# Mutating a minibinder against a Mut7-C RNase domain-containing protein

The target is a Mut7-C RNase domain-containing protein from the Bacteroidota/Chlorobiota group.

Target sequence: MRCSSGKIQYDSQHLAEDALIDQHIYKGFAEHQGPQNVYECRDCGYWHMTSRNAERLPRLQEMIDSGELKRKQNASQWERRF

Starting binder: SLSRYILEVLEEIERNPGDGDALVRALTNLARRAFAEGYSPSETAERAIDAVRRRFGGVPSIDVEDIRDVIWDVVFDVYFERELALAQ

Predicted complex (target, then binder):
Amino acid sequence: MRCSSGKIQYDSQHLAEDALIDQHIYKGFAEHQGPQNVYECRDCGYWHMTSRNAERLPRLQEMIDSGELKRKQNASQWERRF
Amino acid sequence: SLSRYILEVLEEIERNPGDGDALVRALTNLARRAFAEGYSPSETAERAIDAVRRRFGGVPSIDVEDIRDVIWDVVFDVYFERELALAQ
């Protein structure tokens, strides 16, 4: 389901955060690309992803700093090629 | 060309400001055409984002930051789906 903005609607903060991490992994976003956090939409009452006011979700930042995100991105690309 | 496909997205935004379904449809068409012509998802998305900011950045009724987030979502999703289909 999508908001009138065109953004996907997530039922909870946790679901949105999981989806954000998944998008970075399988879409292969570079560090500056894509959404960086989640927020509760005042207009529709659901949660969305955002790159506005780019304070990064701490969980995503930890995955970047540890190298886990890059390892998971590489694994995702390998699966698509084979 | 990519510039022509991006222009079509800008025209759709002008025609239907605030219509998220129309925006998603227009971006899907852009991404499909850009993929078919060999453009990367990064080049497609970033050029579309830049064009939206240049055209609508001063327009109060159009939230260019929300549109950017939708561009990231739709363009990369179309490319992912297309790459997965090719691998089958």

All structures and all effects on binding described here are computed, not measured.

## F80V

Binder F80, on helix 4, rests against target Y26 and R80. What happens when it shrinks to valine?

Predicted binding is stronger. V80 keeps target Y26 and trades R80 for K27, so a compact hydrophobic group seems sufficient here. This variant becomes the reference, the design on which further mutations are made and judged.

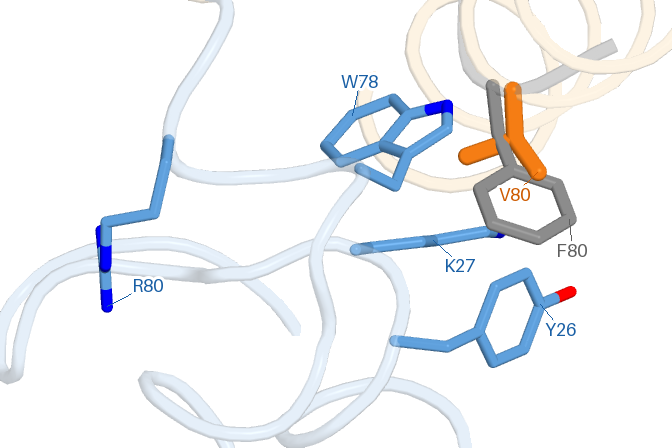
F80V beside target Y26, K27, W78 and R80, with the old side chain gray, the new one orange and target residues blue. Throughout, dashed lines are the polar contacts of just the one model drawn; the text counts only contacts that most of the models share.

## F76S

One helical turn earlier, binder F76 lies against target K27 and F29. How does serine fare there?

Predicted binding is much weaker. S76 hydrogen-bonds to target Q23, while binder D73 leaves target R2 and K27 for I8. In this background, the ring may hold its neighbors in place.

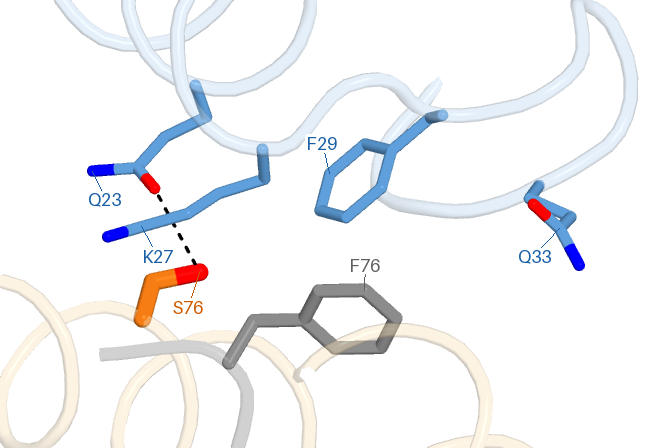
F76S with target Q23, K27, F29 and Q33.

## G18Y/S42T/D66Y

Binder loop residue G18 grazes target S4, S42 on helix 3 hydrogen-bonds to target Q33, and D66 on helix 4 forms salt bridges with target K7 and R52. What if all three grow?

The variant has far weaker predicted binding and cannot be placed reliably. Losing the negative charge at 66 is a plausible cause, though the mutations are not separated.

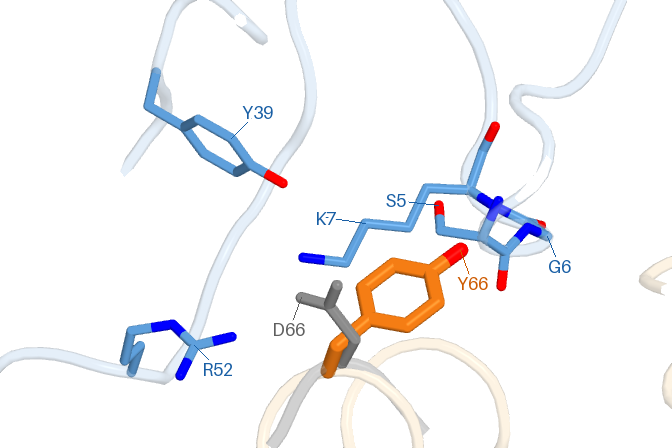
D66Y, overlaid on the reference pose, with target K7, Y39 and R52.

## G18Q

Binder G18 only brushes target S4. Does glutamine make a difference?

Predicted binding stays about the same, and the reference keeps glycine. Q18 is just as marginal a neighbor of target S4, suggesting that this side chain contributes little.

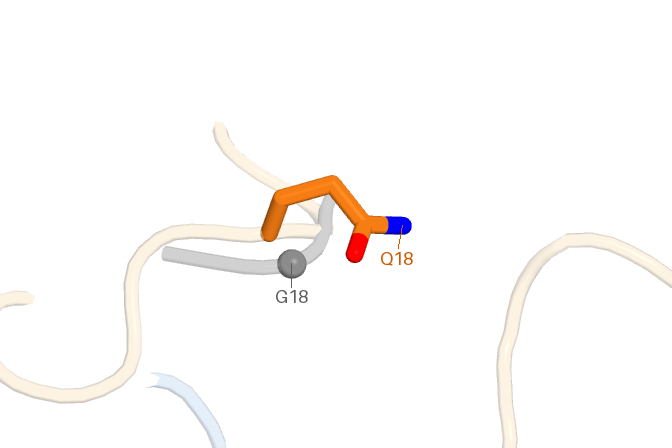
G18Q, with no target residue near enough to draw.

## G20A/V74T/F76I

Binder G20, on helix 2, shares a backbone hydrogen bond with target S4. On helix 4, V74 skims target R2 and F76 meets target K27 and F29. What do alanine, threonine and isoleucine do here?

They leave predicted binding much weaker, and the pose shifts. A20 touches target S5, T74 hydrogen-bonds to target R2, and I76 contacts target Q23, F29 and P35. The salt bridge with target R2 passes from binder D73 to D77. Losing the backbone bond or the ring could be responsible.

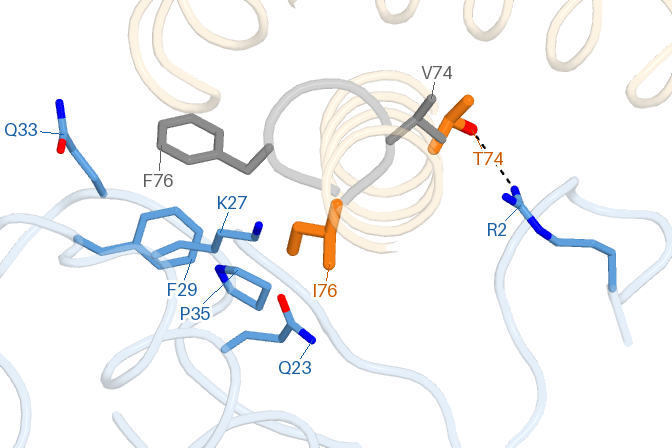
F76I and V74T with target R2, Q23, K27, F29 and P35.

## D66E/D69W/W72D

On helix 4, binder D66 pairs with target K7 and R52, D69 engages target K7, T50 and S51, and W72 covers target F29, Q33 and G34. Can the first lengthen while the other two swap?

Predicted binding is far weaker, with no dependable pose. The swap probably puts bulk into a polar site and charge against an aromatic surface, although D66E may also contribute.

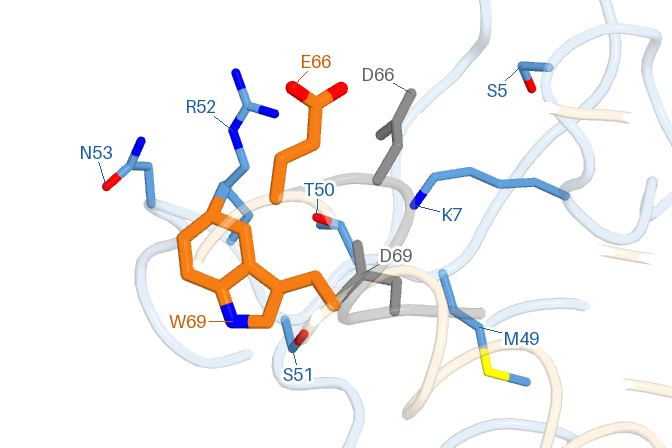
D69W and D66E with target K7, T50, S51 and R52.

## F76R

What if arginine replaces binder F76 beside target K27 and F29?

The result is much weaker predicted binding. R76 turns to target Q23 and hydrogen-bonds to target Y10. Binder D73 loses its salt bridge to target R2, and binder S42 its bond to target Q33. A positive charge may be unwelcome so near the target's lysine.

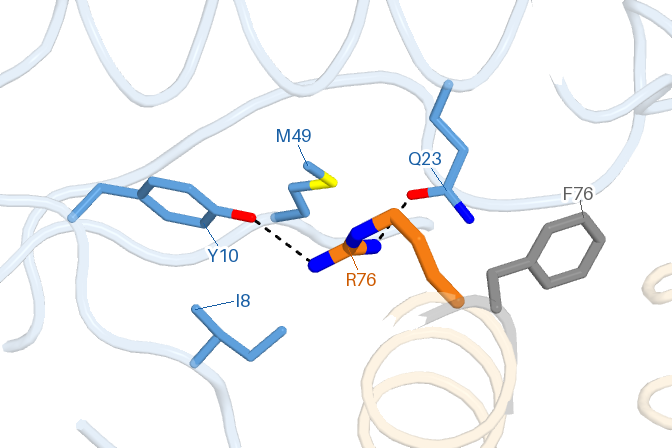
F76R, with the reference overlaid on the new pose, near target I8, Y10, Q23 and M49.

## R68K/F76S/E83K

Along helix 4, binder R68 hydrogen-bonds to target S51, F76 leans on target K27 and F29, and E83 has no steady partner. How do two lysines and a serine compare?

Predicted binding is much weaker. K68 scarcely reaches target S51, S76 hydrogen-bonds to target K27, and K83 finds target F82 and the R81 backbone. Elsewhere, binder D69 loses its hydrogen bond to target T50, and binder S42 and W72 release target Q33. These losses may outweigh the new contacts.

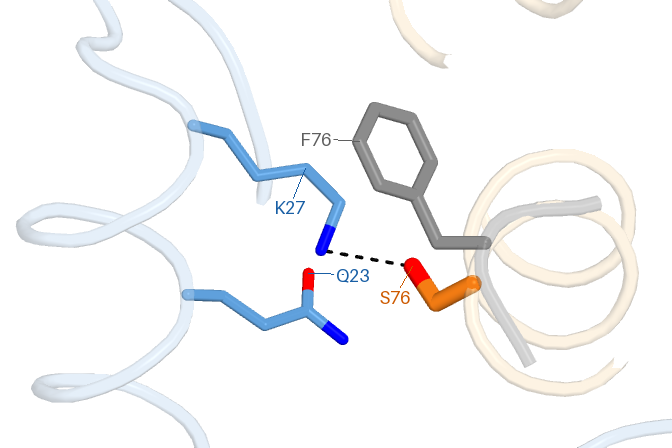
F76S, with the reference overlaid on the new pose, near target Q23 and K27.

## S42E

Binder S42 hydrogen-bonds to target Q33. What does a longer, charged glutamate do?

It makes predicted binding much weaker. E42 hardly contacts target Q33. The lost bond need not be the whole explanation, since the added size or charge may suit this spot poorly.

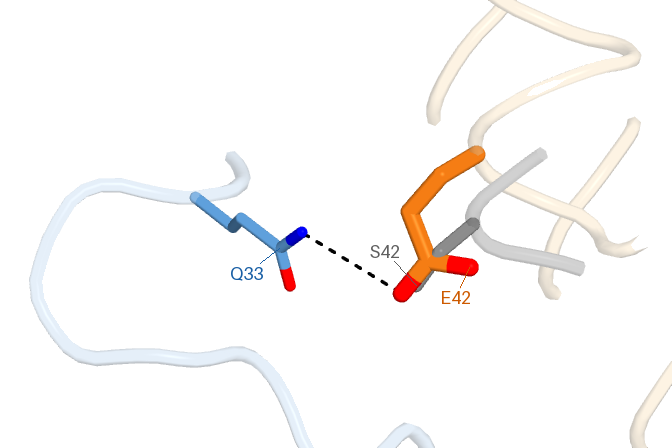
S42E beside target Q33.

## D66H

Binder D66 bridges target K7 and R52. How does histidine behave in its place?

Predicted binding becomes far weaker, and no trustworthy pose emerges. Histidine is mostly neutral, so this lone mutation suggests that the two basic target residues need an acidic partner, consistent with the variant containing D66Y.

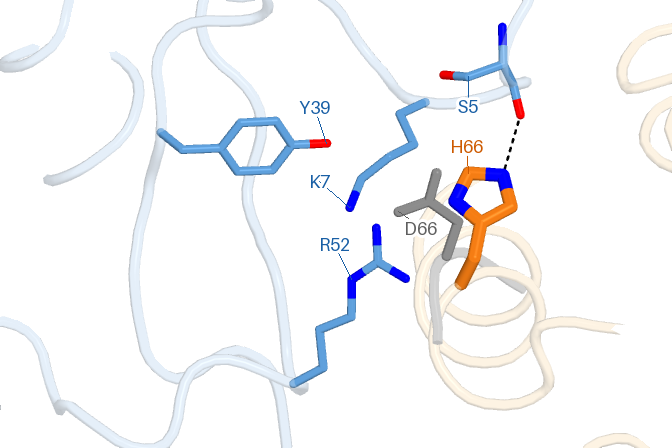
D66H with target S5, K7, Y39 and R52.

## A45I/F76S/V80F

Binder A45, on helix 3, has no steady target contact. F76 touches target K27 and F29, and V80 touches target Y26 and K27. What happens when 45 grows, 76 shrinks and 80 regains its ring?

Predicted binding is stronger, and this variant becomes the reference. S76 hydrogen-bonds to target K27 and nestles against target F29 and F82, which I45 also grazes. F80 contacts target Y26, K27 and W78. The gain comes although binder S42 loses its bond to target Q33 and binder D73 its links to target K27.

F76S alone was strongly unfavorable, and valine previously beat phenylalanine at 80, so context matters. Perhaps serine leaves room for target F82 while the larger residues help engage the target's tail, but no single mutation can take the credit.

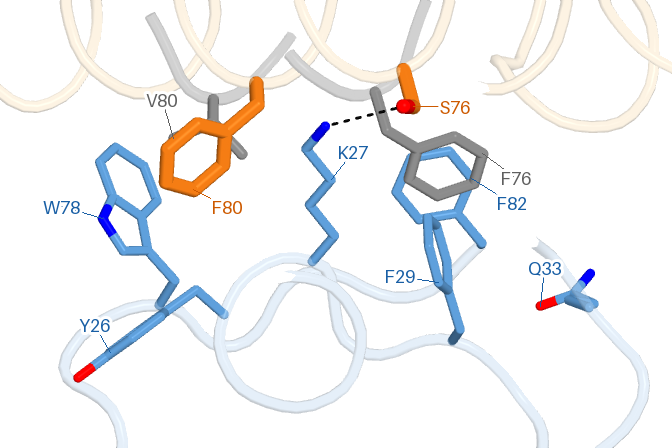
V80F and F76S with target Y26, K27, F29, W78 and F82.

## E65D/D73V/V74E

On helix 4, binder E65 lies along target R52, D73 forms a salt bridge with target R2, and V74 just reaches that same arginine. What if the first acid shortens and the second moves one position along?

Predicted binding is far weaker, and the pose is uncertain. Valine cannot form the salt bridge, and an acid at 74 points in another direction, so it may be no substitute. The part played by E65D is unresolved.

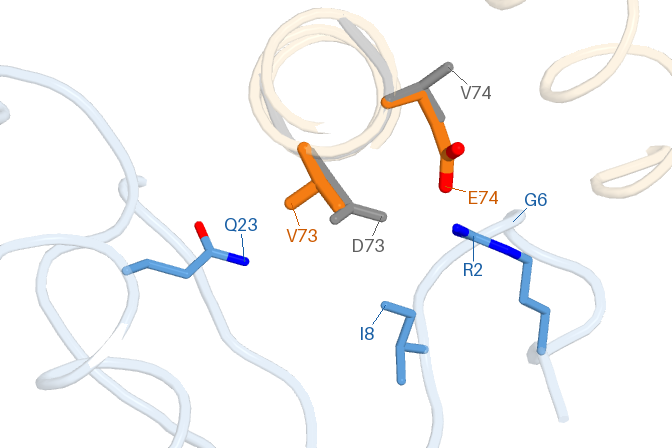
D73V and V74E, overlaid on the reference pose, with target R2, G6, I8 and Q23.

## S76W/L84A/L86A

Binder S76 sits among target K27, F29 and F82. Farther along helix 4, L84 touches target W78, while L86 has no steady partner. How do a tryptophan and two alanines fare?

Together they give much weaker predicted binding. W76 retains only target K27, neither alanine makes steady contact, and binder F80 loses target W78. Binder D73 also parts from target R2. Crowding at 76, the trimmed leucine at 84, or both may dislodge the target's tail.

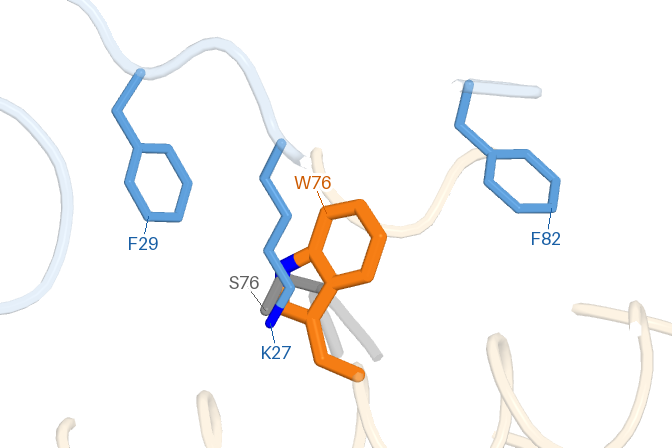
S76W with target K27, F29 and F82.

## D19N/D69N/D73E

Binder loop residue D19 skims target S4, D69 engages target K7, T50 and S51, and D73 pairs with target R2. What follows from two amides and a longer acid?

Predicted binding is much weaker, with no reliable placement. Asparagine can hydrogen-bond but cannot form a salt bridge with target K7, making D69N a reasonable suspect. The extra length at 73 could matter too.

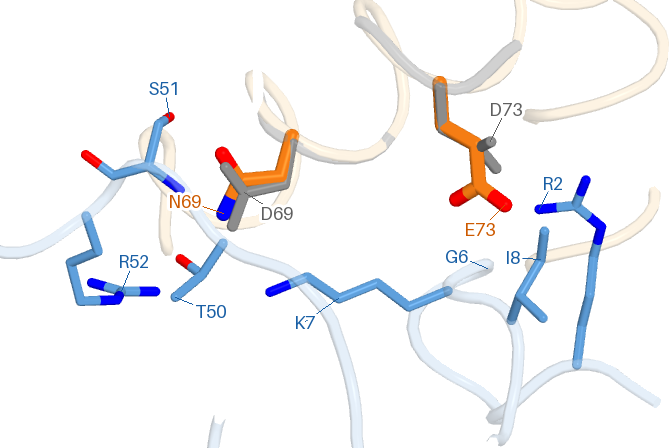
D69N and D73E, overlaid on the reference pose, with target R2, K7, T50 and S51.

## A31G

Binder A31, on helix 2, makes no lasting target contact. Does removing its methyl group matter?

Predicted binding is essentially unchanged, and the reference keeps alanine. G31 also stays clear of the target, which probably explains the tolerance.

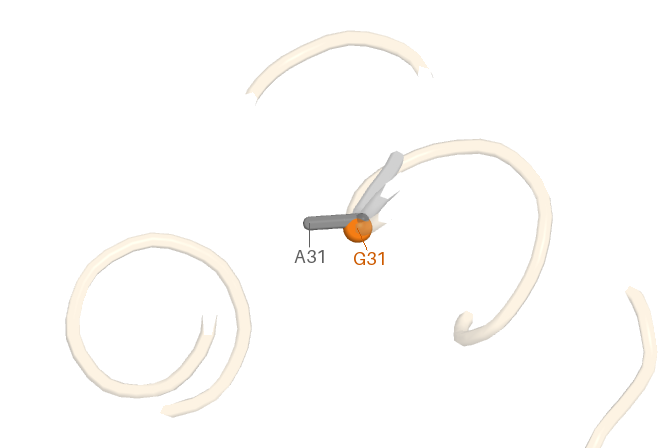
A31G, with no target residue near enough to draw.

## R68K

Binder R68 hydrogen-bonds to target S51. What does lysine do on its own?

Predicted binding holds about level, and arginine stays. K68 also bonds to target S51, so either long, basic donor appears adequate in this reference.

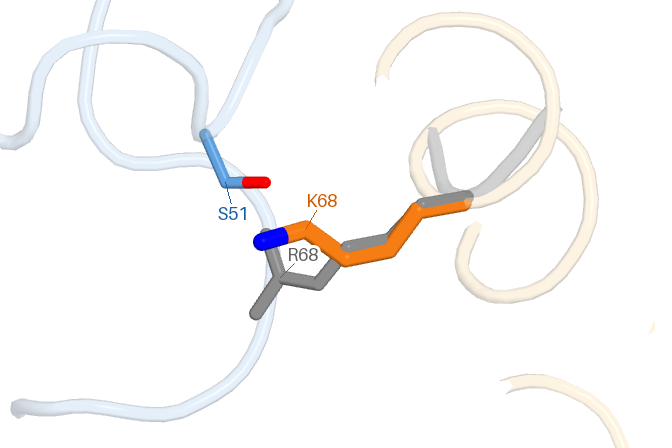
R68K beside target S51.

## What this target wants from a binder

The best design comes from A45I/F76S/V80F. Because position 80 reverts, it differs from the start only by A45I/F76S, yet its predicted binding is much stronger and its interface is modelled with confidence.

Final binder: SLSRYILEVLEEIERNPGDGDALVRALTNLARRAFAEGYSPSETIERAIDAVRRRFGGVPSIDVEDIRDVIWDVVSDVYFERELALAQ

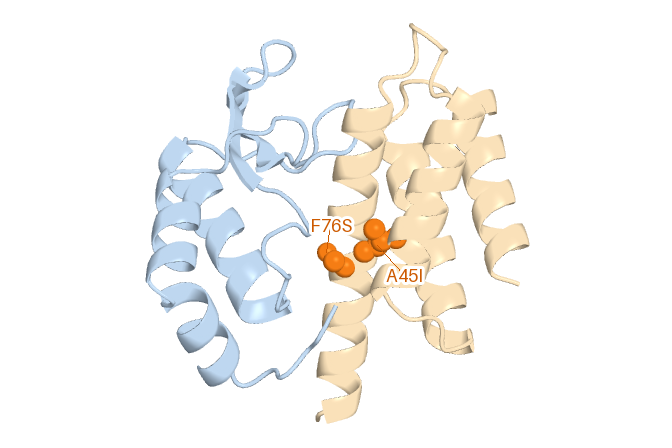
The final complex, with the target pale blue, the binder pale orange and side chains that differ from the start as orange spheres.

The predictions favor an acidic stripe on binder helix 4: D66 for target K7 and R52, D69 for target K7, T50 and S51, and D73 for target R2. Of these, only D66 is tested alone. Binder D63 and D77 add salt bridges to target R52 and K27, respectively, and position 68 accepts arginine or lysine.

Farther along, they favor hydrophobic groups facing the target's aromatic residues: binder W72 on target F29, and binder F80 and L84 around target W78. Serine at 76 is favored only in the company of I45 and F80; with A45 and V80, phenylalanine does best among the residues tried.

The predictions argue against neutralizing the central aspartates, placing glutamate at 42 or arginine at 76, and combining tryptophan at 76 with trimmed leucines at 84 and 86. They also favor retesting a rejected mutation when its neighbors change.